# A nanobody against the strand face of ThiS

The nanobody covers a patch of strands and adjoining loops on ThiS from Bacillales. Isoleucine, valine and phenylalanine side chains make this surface largely hydrophobic, with two glutamates among them and a glycine-rich tail at one edge.

Target sequence: MKLFINGEEMIVPDDVTNVEQLLAYFKLNNKVGIVERNQVIVDRSLHAEEAVTNEDRIEIVQFVGGG

Starting nanobody: QVQLQESGGGLVQPGGSLRLSCAASGSISSFNALGWYRQAPGKQRELVAAIFSSGSAYYADSVKGRFTISRDNAKNTVYLQMNSLKPEDTAVYYCTAVDTREDVEYWGQGTQVTVSS

Structure prediction before any mutation:
């Protein structure tokens, strides 16, 4: 499927079906990452329940607590 | 490169309110998100609130319902309105800005908030 991640078009395997799997695919499974799907923030507790569909617009912002 | 400067911290009694401001030396409209961290003595930094370019806001559970993040792109400023303050909100508060395209996270120098009688 095709997604727009942080403004960039990306092709992801069709077996990636939710936000939790999407984060795992990119190896971004940390608690400081905030996900916005189609301009709505997805609560961390709901990542496994939030489906991703073709042409979704997703922002993934990591607040890493830098210095 | 952008410089961030916080202001509005101080000493306040429990139950009081403060409004923090974060002025940027350049445009904030291009950042993916802007936010506030805090760090209390002897503790790890904690993300308190963030606001995305869309206007969507994230809040830590410990501050949800009491703190409000907002932004004014024309003034290149981010605000944190803190109501119903508690002693456990005592910390240095840092403004941050994230540009995911450049893989850069900018930080201010911090402003002290002390909640004590």
């Amino acid at each position: 499927m095709k997604l727009f991640i942080n403004g960039e078009e990306m092709i992801v395997p069709d077996d990636v079906t939710n936000v939790e799997q999407l984060l795992a695919y990119f190896k971004l499974n940390n608690k400081v990452g905030i996900v916005e799907r189609n301009q709505v923030i997805v609560d961390r507790s709901l990542h496994a329940e939030e489906a991703v569909t073709n042409e979704d617009r997703i922002e993934i912002v990591q607040f890493v607590g830098g210095g | 490169q952008v410089q961030l400067q916080e202001s509005g911290g101080g000493l306040v009694q429990p139950g009081g309110s403060l409004r923090l401001s974060c002025a940027a030396s350049g445009s904030i409209s291009s950042f993916n998100a802007l936010g506030w961290y805090r760090q209390a003595p002897g503790k790890q930094r904690e993300l308190v609130a963030a606001i995305f370019s869309s206007g969507s806001a994230y809040y830590a559970d410990s501050v949800k319902g009491r703190f409000t993040i907002s932004r004014d792109n024309a003034k290149n400023t981010v605000y944190l309105q803190m109501n119903s303050l508690k002693p456990e909100d005592t910390a240095v508060y840092y403004c941050t800005a994230v540009d995911t395209r450049e893989d850069v996270e900018y930080w201010g120098q911090g402003t002290q908030v002390t909640v004590s009688s």

All structures and binding effects described here are computed rather than measured. Numbering is sequential along each chain, not by an antibody scheme, and mutations always refer to the binder.

Initially, binder Phe52 in CDR2 lies across target Ile34, Glu36, Ile41, Glu59 and Val61, while binder Ala33, Tyr37, Leu47, Ala50 and Val98 surround target Phe63.

## CDR1 and CDR3 beside target Glu59

In round 1, Asn32Ser + Thr96Asp + Thr100Ser is predicted to preserve affinity. Shortening CDR1 residue 32 removes its hydrogen bond to target Glu59. In CDR3, Asp96 meets target Phe63, Ser100 trades packing for a hydrogen bond to the target Ile60 backbone, and Arg101 pairs with target Glu59. These changes may offset one another, so the starting design is retained.

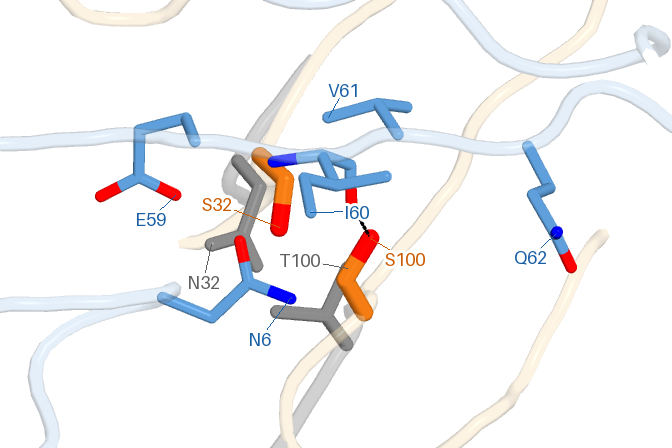
Thr100Ser and Asn32Ser near target Asn6, Glu59, Ile60 and Val61, with old side chains gray, new ones orange and target residues blue. Only one of the repeated predictions is pictured each time, with dashes for its possible hydrogen bonds; the description keeps to bonds found in a majority of the models.

In round 2, Tyr58Phe + Thr100Leu + Arg101Tyr shifts predicted binding downward. Originally, CDR2 Tyr58 rests on target Ile34 and Thr100 on target Asn6 and Val61, while Arg101 has no stable partner. The more hydrophobic variant cannot be placed reliably, leaving the cause unresolved.

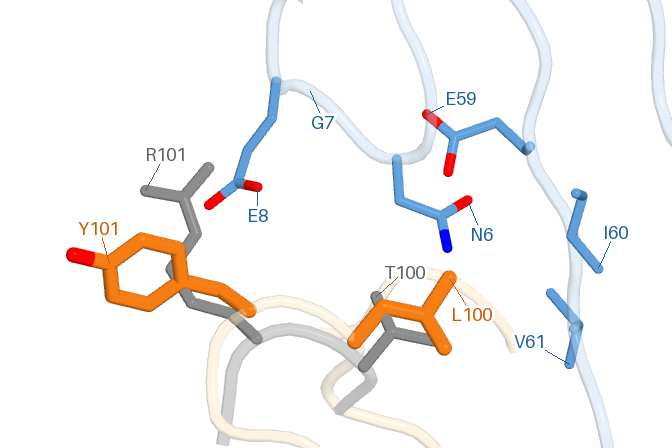
Thr100Leu and Arg101Tyr near target Asn6, Glu59 and Val61.

## CDR2 over target Ile34, Glu36 and Ile41

Incorporating Phe52Leu + Glu105Gln in round 3 is expected to leave affinity about the same. The smaller leucine keeps target Ile34, Glu36 and Ile41 but no longer reaches Glu59 or Val61. CDR3 residue 105, previously at the fringe, now packs against target Phe63 and Val64 and hydrogen-bonds to the latter's backbone, perhaps compensating. Neither mutation is kept.

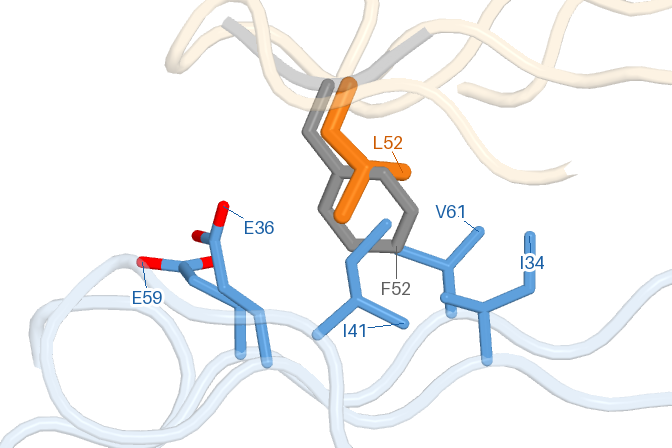
Phe52Leu among target Ile34, Glu36, Ile41 and Val61.

For predicted binding, Ser54Asn + Ser56Asp + Arg101Lys in round 4 is harmful. Both CDR2 serines originally hydrogen-bond to target Glu36, and Ser56 also bonds to the target Gln39 backbone. The variant's pose is uncertain, but an aspartate beside that glutamate would plausibly be repelled.

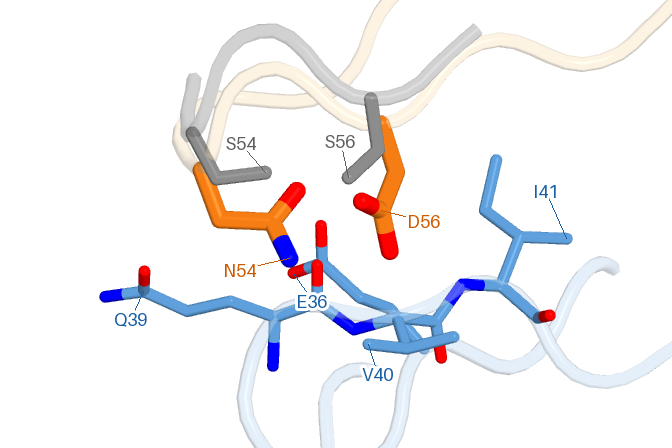
Ser56Asp and Ser54Asn, laid onto the earlier design's pose, beside target Glu36, Gln39 and Ile41.

Round 5's Phe52Tyr + Ser56Thr is classed as lowering predicted affinity. It adds a hydroxyl to the ring covering the target isoleucines and a methyl group beside target Glu36. Either could crowd the site, although no dependable pose emerges to show it.

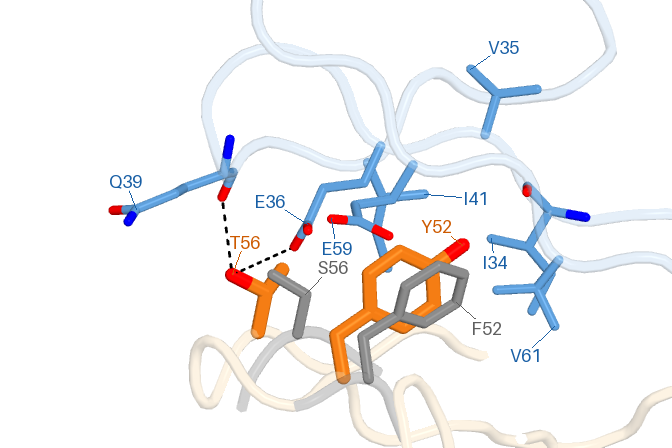
Phe52Tyr and Ser56Thr near target Ile34, Glu36, Gln39 and Ile41.

With Leu34Phe + Phe52Tyr + Ala57Thr in round 6, the predicted direction is downward, and placement is again uncertain. Binder Leu34 in CDR1 has no lasting target contact and Ala57 in CDR2 only grazes target Ile41, so Phe52 is the only substantial contact directly altered.

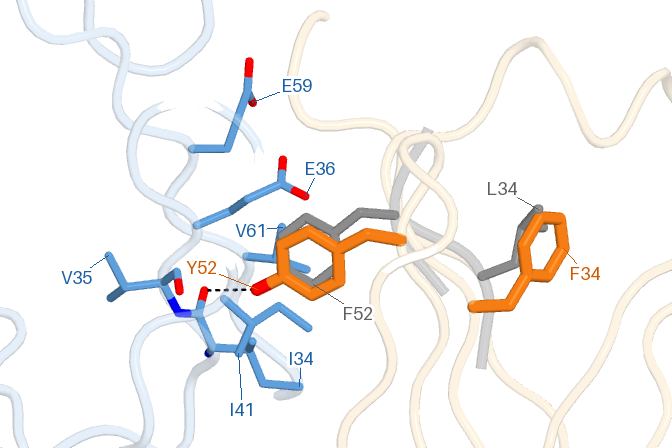
Phe52Tyr and Leu34Phe, with target Ile34, Glu36, Ile41 and Val61.

Introducing Phe52Leu + Thr100Val in round 7 should, by prediction, make little difference to affinity. Leu52 again covers target Ile34, Glu36 and Ile41, while Val100 retains target Asn6 but loses Val61. Position 52 apparently does not need an aromatic ring. The starting design remains the best so far.

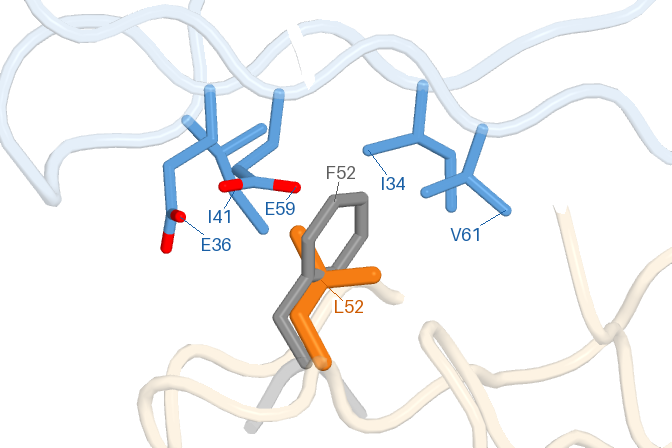
Phe52Leu beside target Ile34, Glu36, Ile41 and Val61.

In round 8, Phe52Tyr + Val98Met is detrimental to modelled binding and yields no trustworthy pose. Methionine lengthens a CDR3 side chain already seated against target Val61 and Phe63. Although Tyr52 is never tested alone, its recurring setbacks suggest that its hydroxyl fits poorly in this largely nonpolar site.

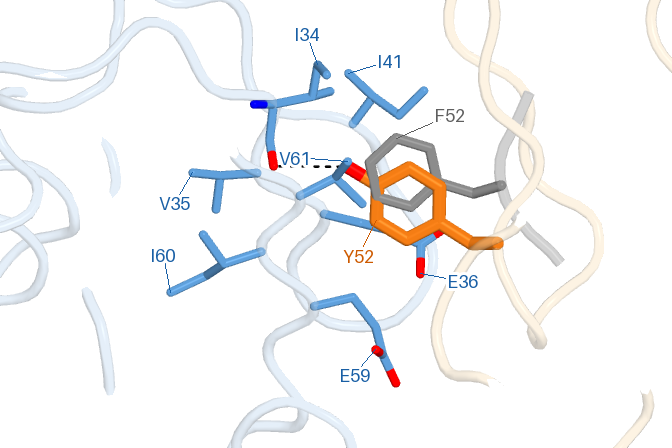
Phe52Tyr near target Ile34, Glu36, Ile41 and Val61.

Round 9's Phe52Met + Ser53Arg + Glu105Gln is predicted to enhance affinity and becomes the best design so far. Flexible Met52 keeps the phenylalanine's partners except target Glu59. That glutamate now forms a salt bridge with CDR2 Arg53, whereas the serine had no steady contact. Gln105 repeats its backbone hydrogen bond to target Val64. Nonpolar packing beside a complementary charge plausibly explains the gain, though the contributions cannot be separated.

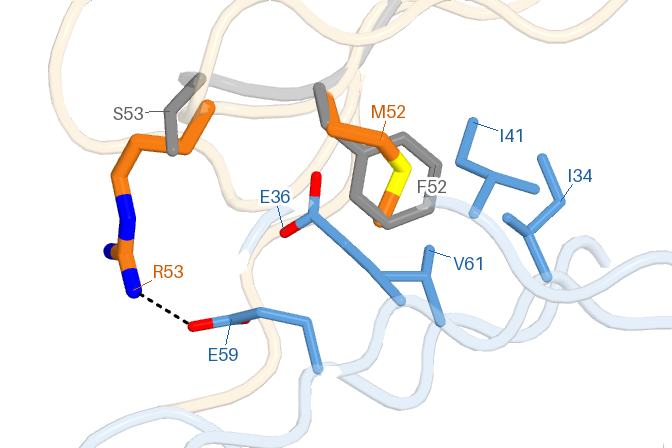
Phe52Met and Ser53Arg, with target Ile34, Glu36, Ile41, Glu59 and Val61.

## CDR1 and CDR2 around the target glutamates

In round 10, Asn32Gln + Ser56Thr + Ala57Phe moves predicted binding down from this new baseline. Gln32 keeps its bond to target Glu59 and adds contacts with Asn6 and Val61, while Phe57 still only brushes target Ile41. Thr56 retains target Glu36 but loses the hydrogen bond to the Gln39 backbone. That loss may contribute, but the contacts give no clear explanation.

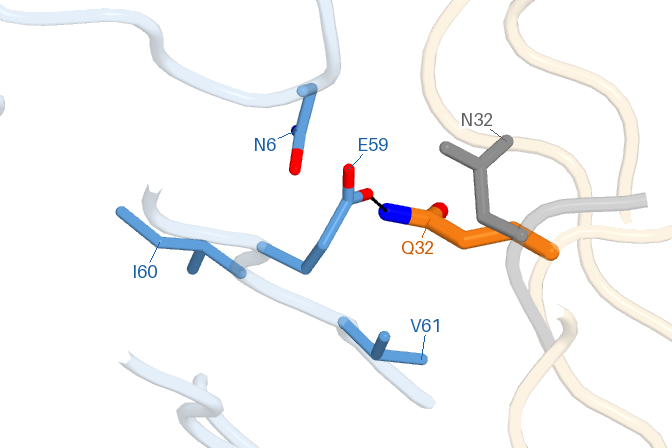
Asn32Gln near target Asn6, Glu59 and Val61.

Incorporating Asn32Ile + Ser56Asn in round 11 is expected to reduce affinity. Asn56 reproduces the serine's contacts, whereas Ile32 replaces a hydrogen bond to target Glu59 with nonpolar packing, possibly an unfavorable setting for a carboxylate. Binder Ser54 and Thr100 also lose packing against target Gln39 and Asn6, respectively.

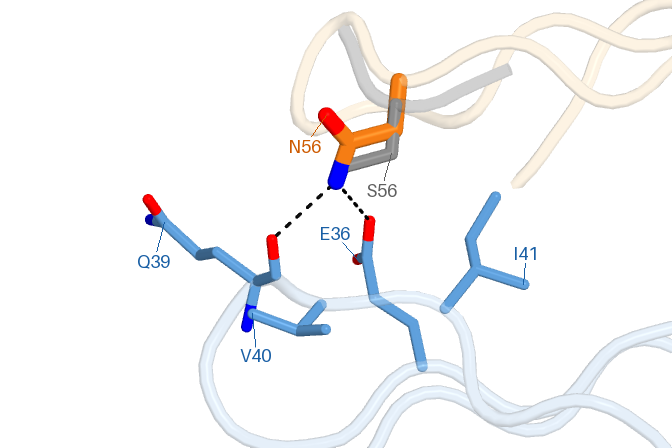
Ser56Asn beside target Glu36, Gln39 and Ile41.

For predicted binding, Asn32Tyr + Met52Glu in round 12 is severely harmful. The pose is unreliable, but Glu52 would put a negative charge on the hydrophobic patch beside target Glu36, and bulky Tyr32 replaces a small hydrogen-bonding partner of target Glu59.

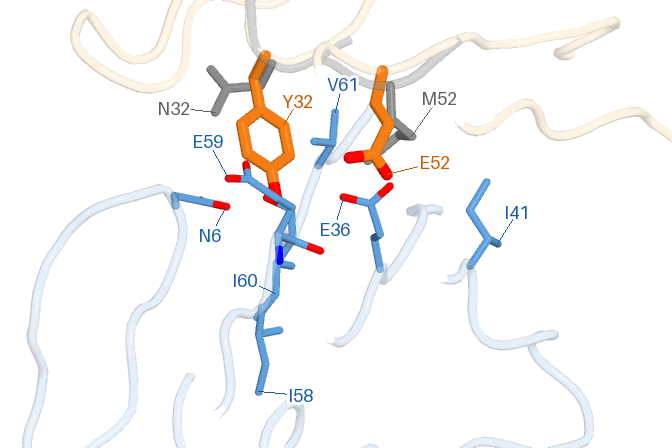
Met52Glu and Asn32Tyr, laid onto the earlier design's pose, near target Asn6, Glu36, Ile41, Glu59 and Val61.

Round 13's Asn32Asp + Met52Ser is classed as sharply lowering predicted affinity, again without a credible pose. Serine is probably too short and polar to cover target Ile34, Ile41 and Val61, while Asp32 would face the like-charged target Glu59.

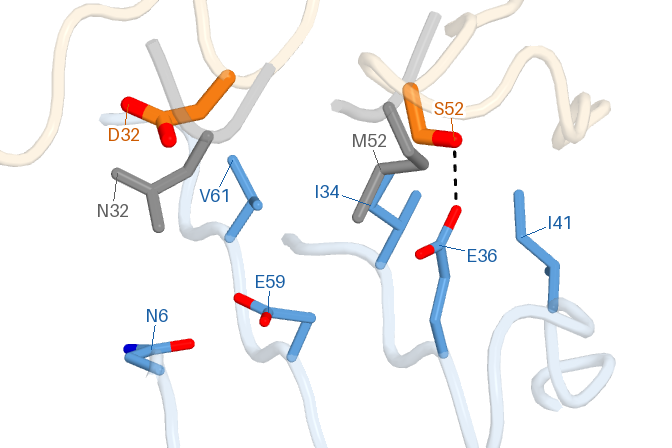
Met52Ser and Asn32Asp near target Ile34, Ile41, Glu59 and Val61.

With Ser56Pro + Thr100Val in round 14, predicted binding moves upward, and both mutations are carried forward. Pro56 gives up the serine's hydrogen bonds and packs against target Glu36, Gln39 and Ile41. Val100 makes only glancing contacts, and binder Asn32 loses its bond to target Glu59. Proline may fit snugly or stiffen CDR2, so the fit at position 56 could matter more than its hydrogen bonds.

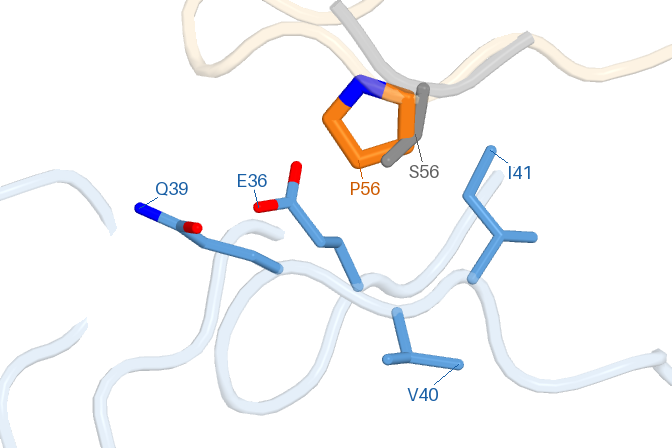
Ser56Pro against target Glu36, Gln39 and Ile41.

## The rim, from target Glu59 to Val64 and Ile41

Introducing Arg53Lys + Gln105Leu in round 15 is expected to weaken affinity. Lysine keeps the charge but not the salt bridge to target Glu59, perhaps lacking arginine's reach. Leu105 still packs against target Phe63 and Val64, but its side chain cannot hydrogen-bond to the backbone. New contacts from binder Ala33 and Tyr37 to target Phe63 apparently do not compensate.

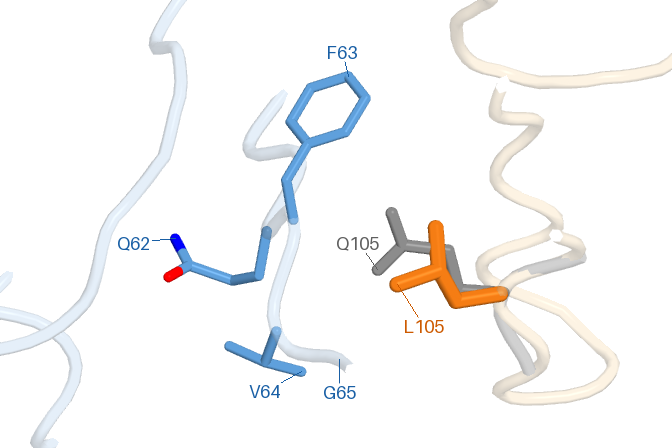
Gln105Leu beside target Phe63, Val64 and Gly65.

In round 16, Arg53Leu + Ala57Arg is unfavorable for modelled binding. Leu53 forfeits the salt bridge to target Glu59, and Arg57, like the alanine, merely skims target Ile41. A positive charge seems useful only where it meets a partner.

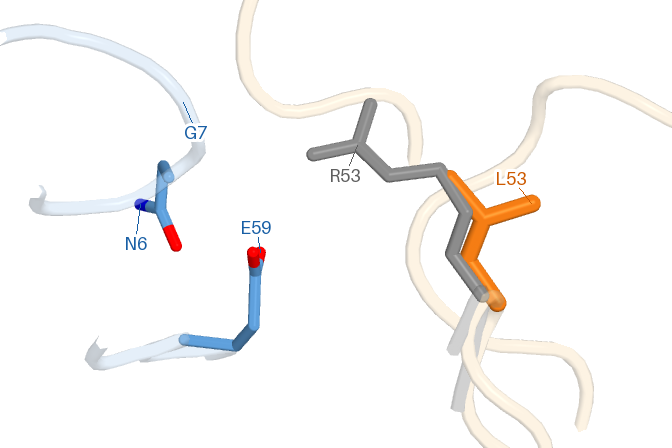
Arg53Leu near target Asn6, Gly7 and Glu59.

Round 17's Tyr58Trp + Thr96Ile is predicted to enhance affinity, and both mutations are kept. The larger ring of Trp58 spans target Ile41 as well as Ile34. Ile96 offers target Phe63 a wholly nonpolar neighbor in place of threonine. Binder Ala33 gains contact with target Phe63 as Gln105 loses it, and binder Tyr37 packs against target Gly65. Fuller hydrophobic coverage is a plausible reason for the gain.

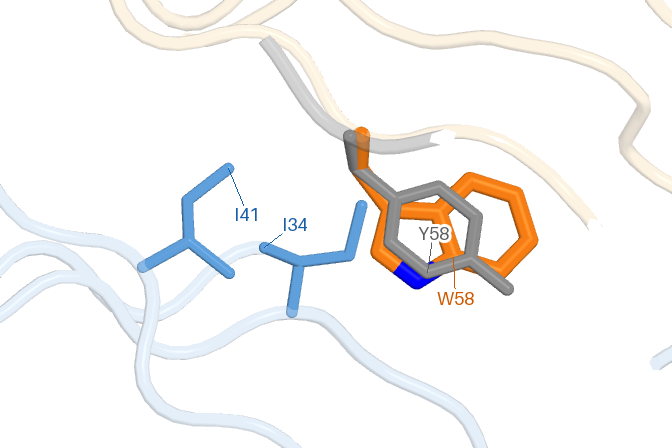
Tyr58Trp against target Ile34 and Ile41.

## The interface as a whole

The best design overall comes from round 17 and carries Phe52Met + Ser53Arg + Ser56Pro + Tyr58Trp + Thr96Ile + Thr100Val + Glu105Gln. It is predicted to bind far better than the starting nanobody, with a confidently modelled interface.

Final sequence: QVQLQESGGGLVQPGGSLRLSCAASGSISSFNALGWYRQAPGKQRELVAAIMRSGPAWYADSVKGRFTISRDNAKNTVYLQMNSLKPEDTAVYYCIAVDVREDVQYWGQGTQVTVSS

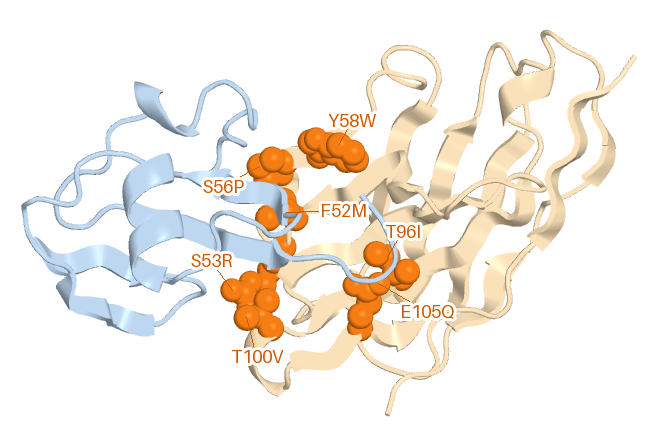
The whole final complex, with the target pale blue, the binder pale orange and side chains that differ from the start as orange spheres.

The predictions favor nonpolar cover for target Ile34, Ile41 and Val61: methionine at binder position 52, where leucine and phenylalanine are also tolerated, flanked by Pro56 and Trp58. Target Phe63 is enclosed by binder Ala33, Tyr37, Leu47, Ala50, Ile96 and Val98. The favored polar contacts are specific: binder Arg53 pairs with target Glu59, Ser54 hydrogen-bonds to target Glu36, and Tyr37 and Gln105 bond to the target Val64 backbone.

The predictions disfavor designs with tyrosine, serine or glutamate at binder position 52, acidic side chains facing the target glutamates, larger residues at position 32, or lysine or leucine in place of Arg53. Because every mutation is tested in combination, these preferences are inferred from recurring patterns and contacts.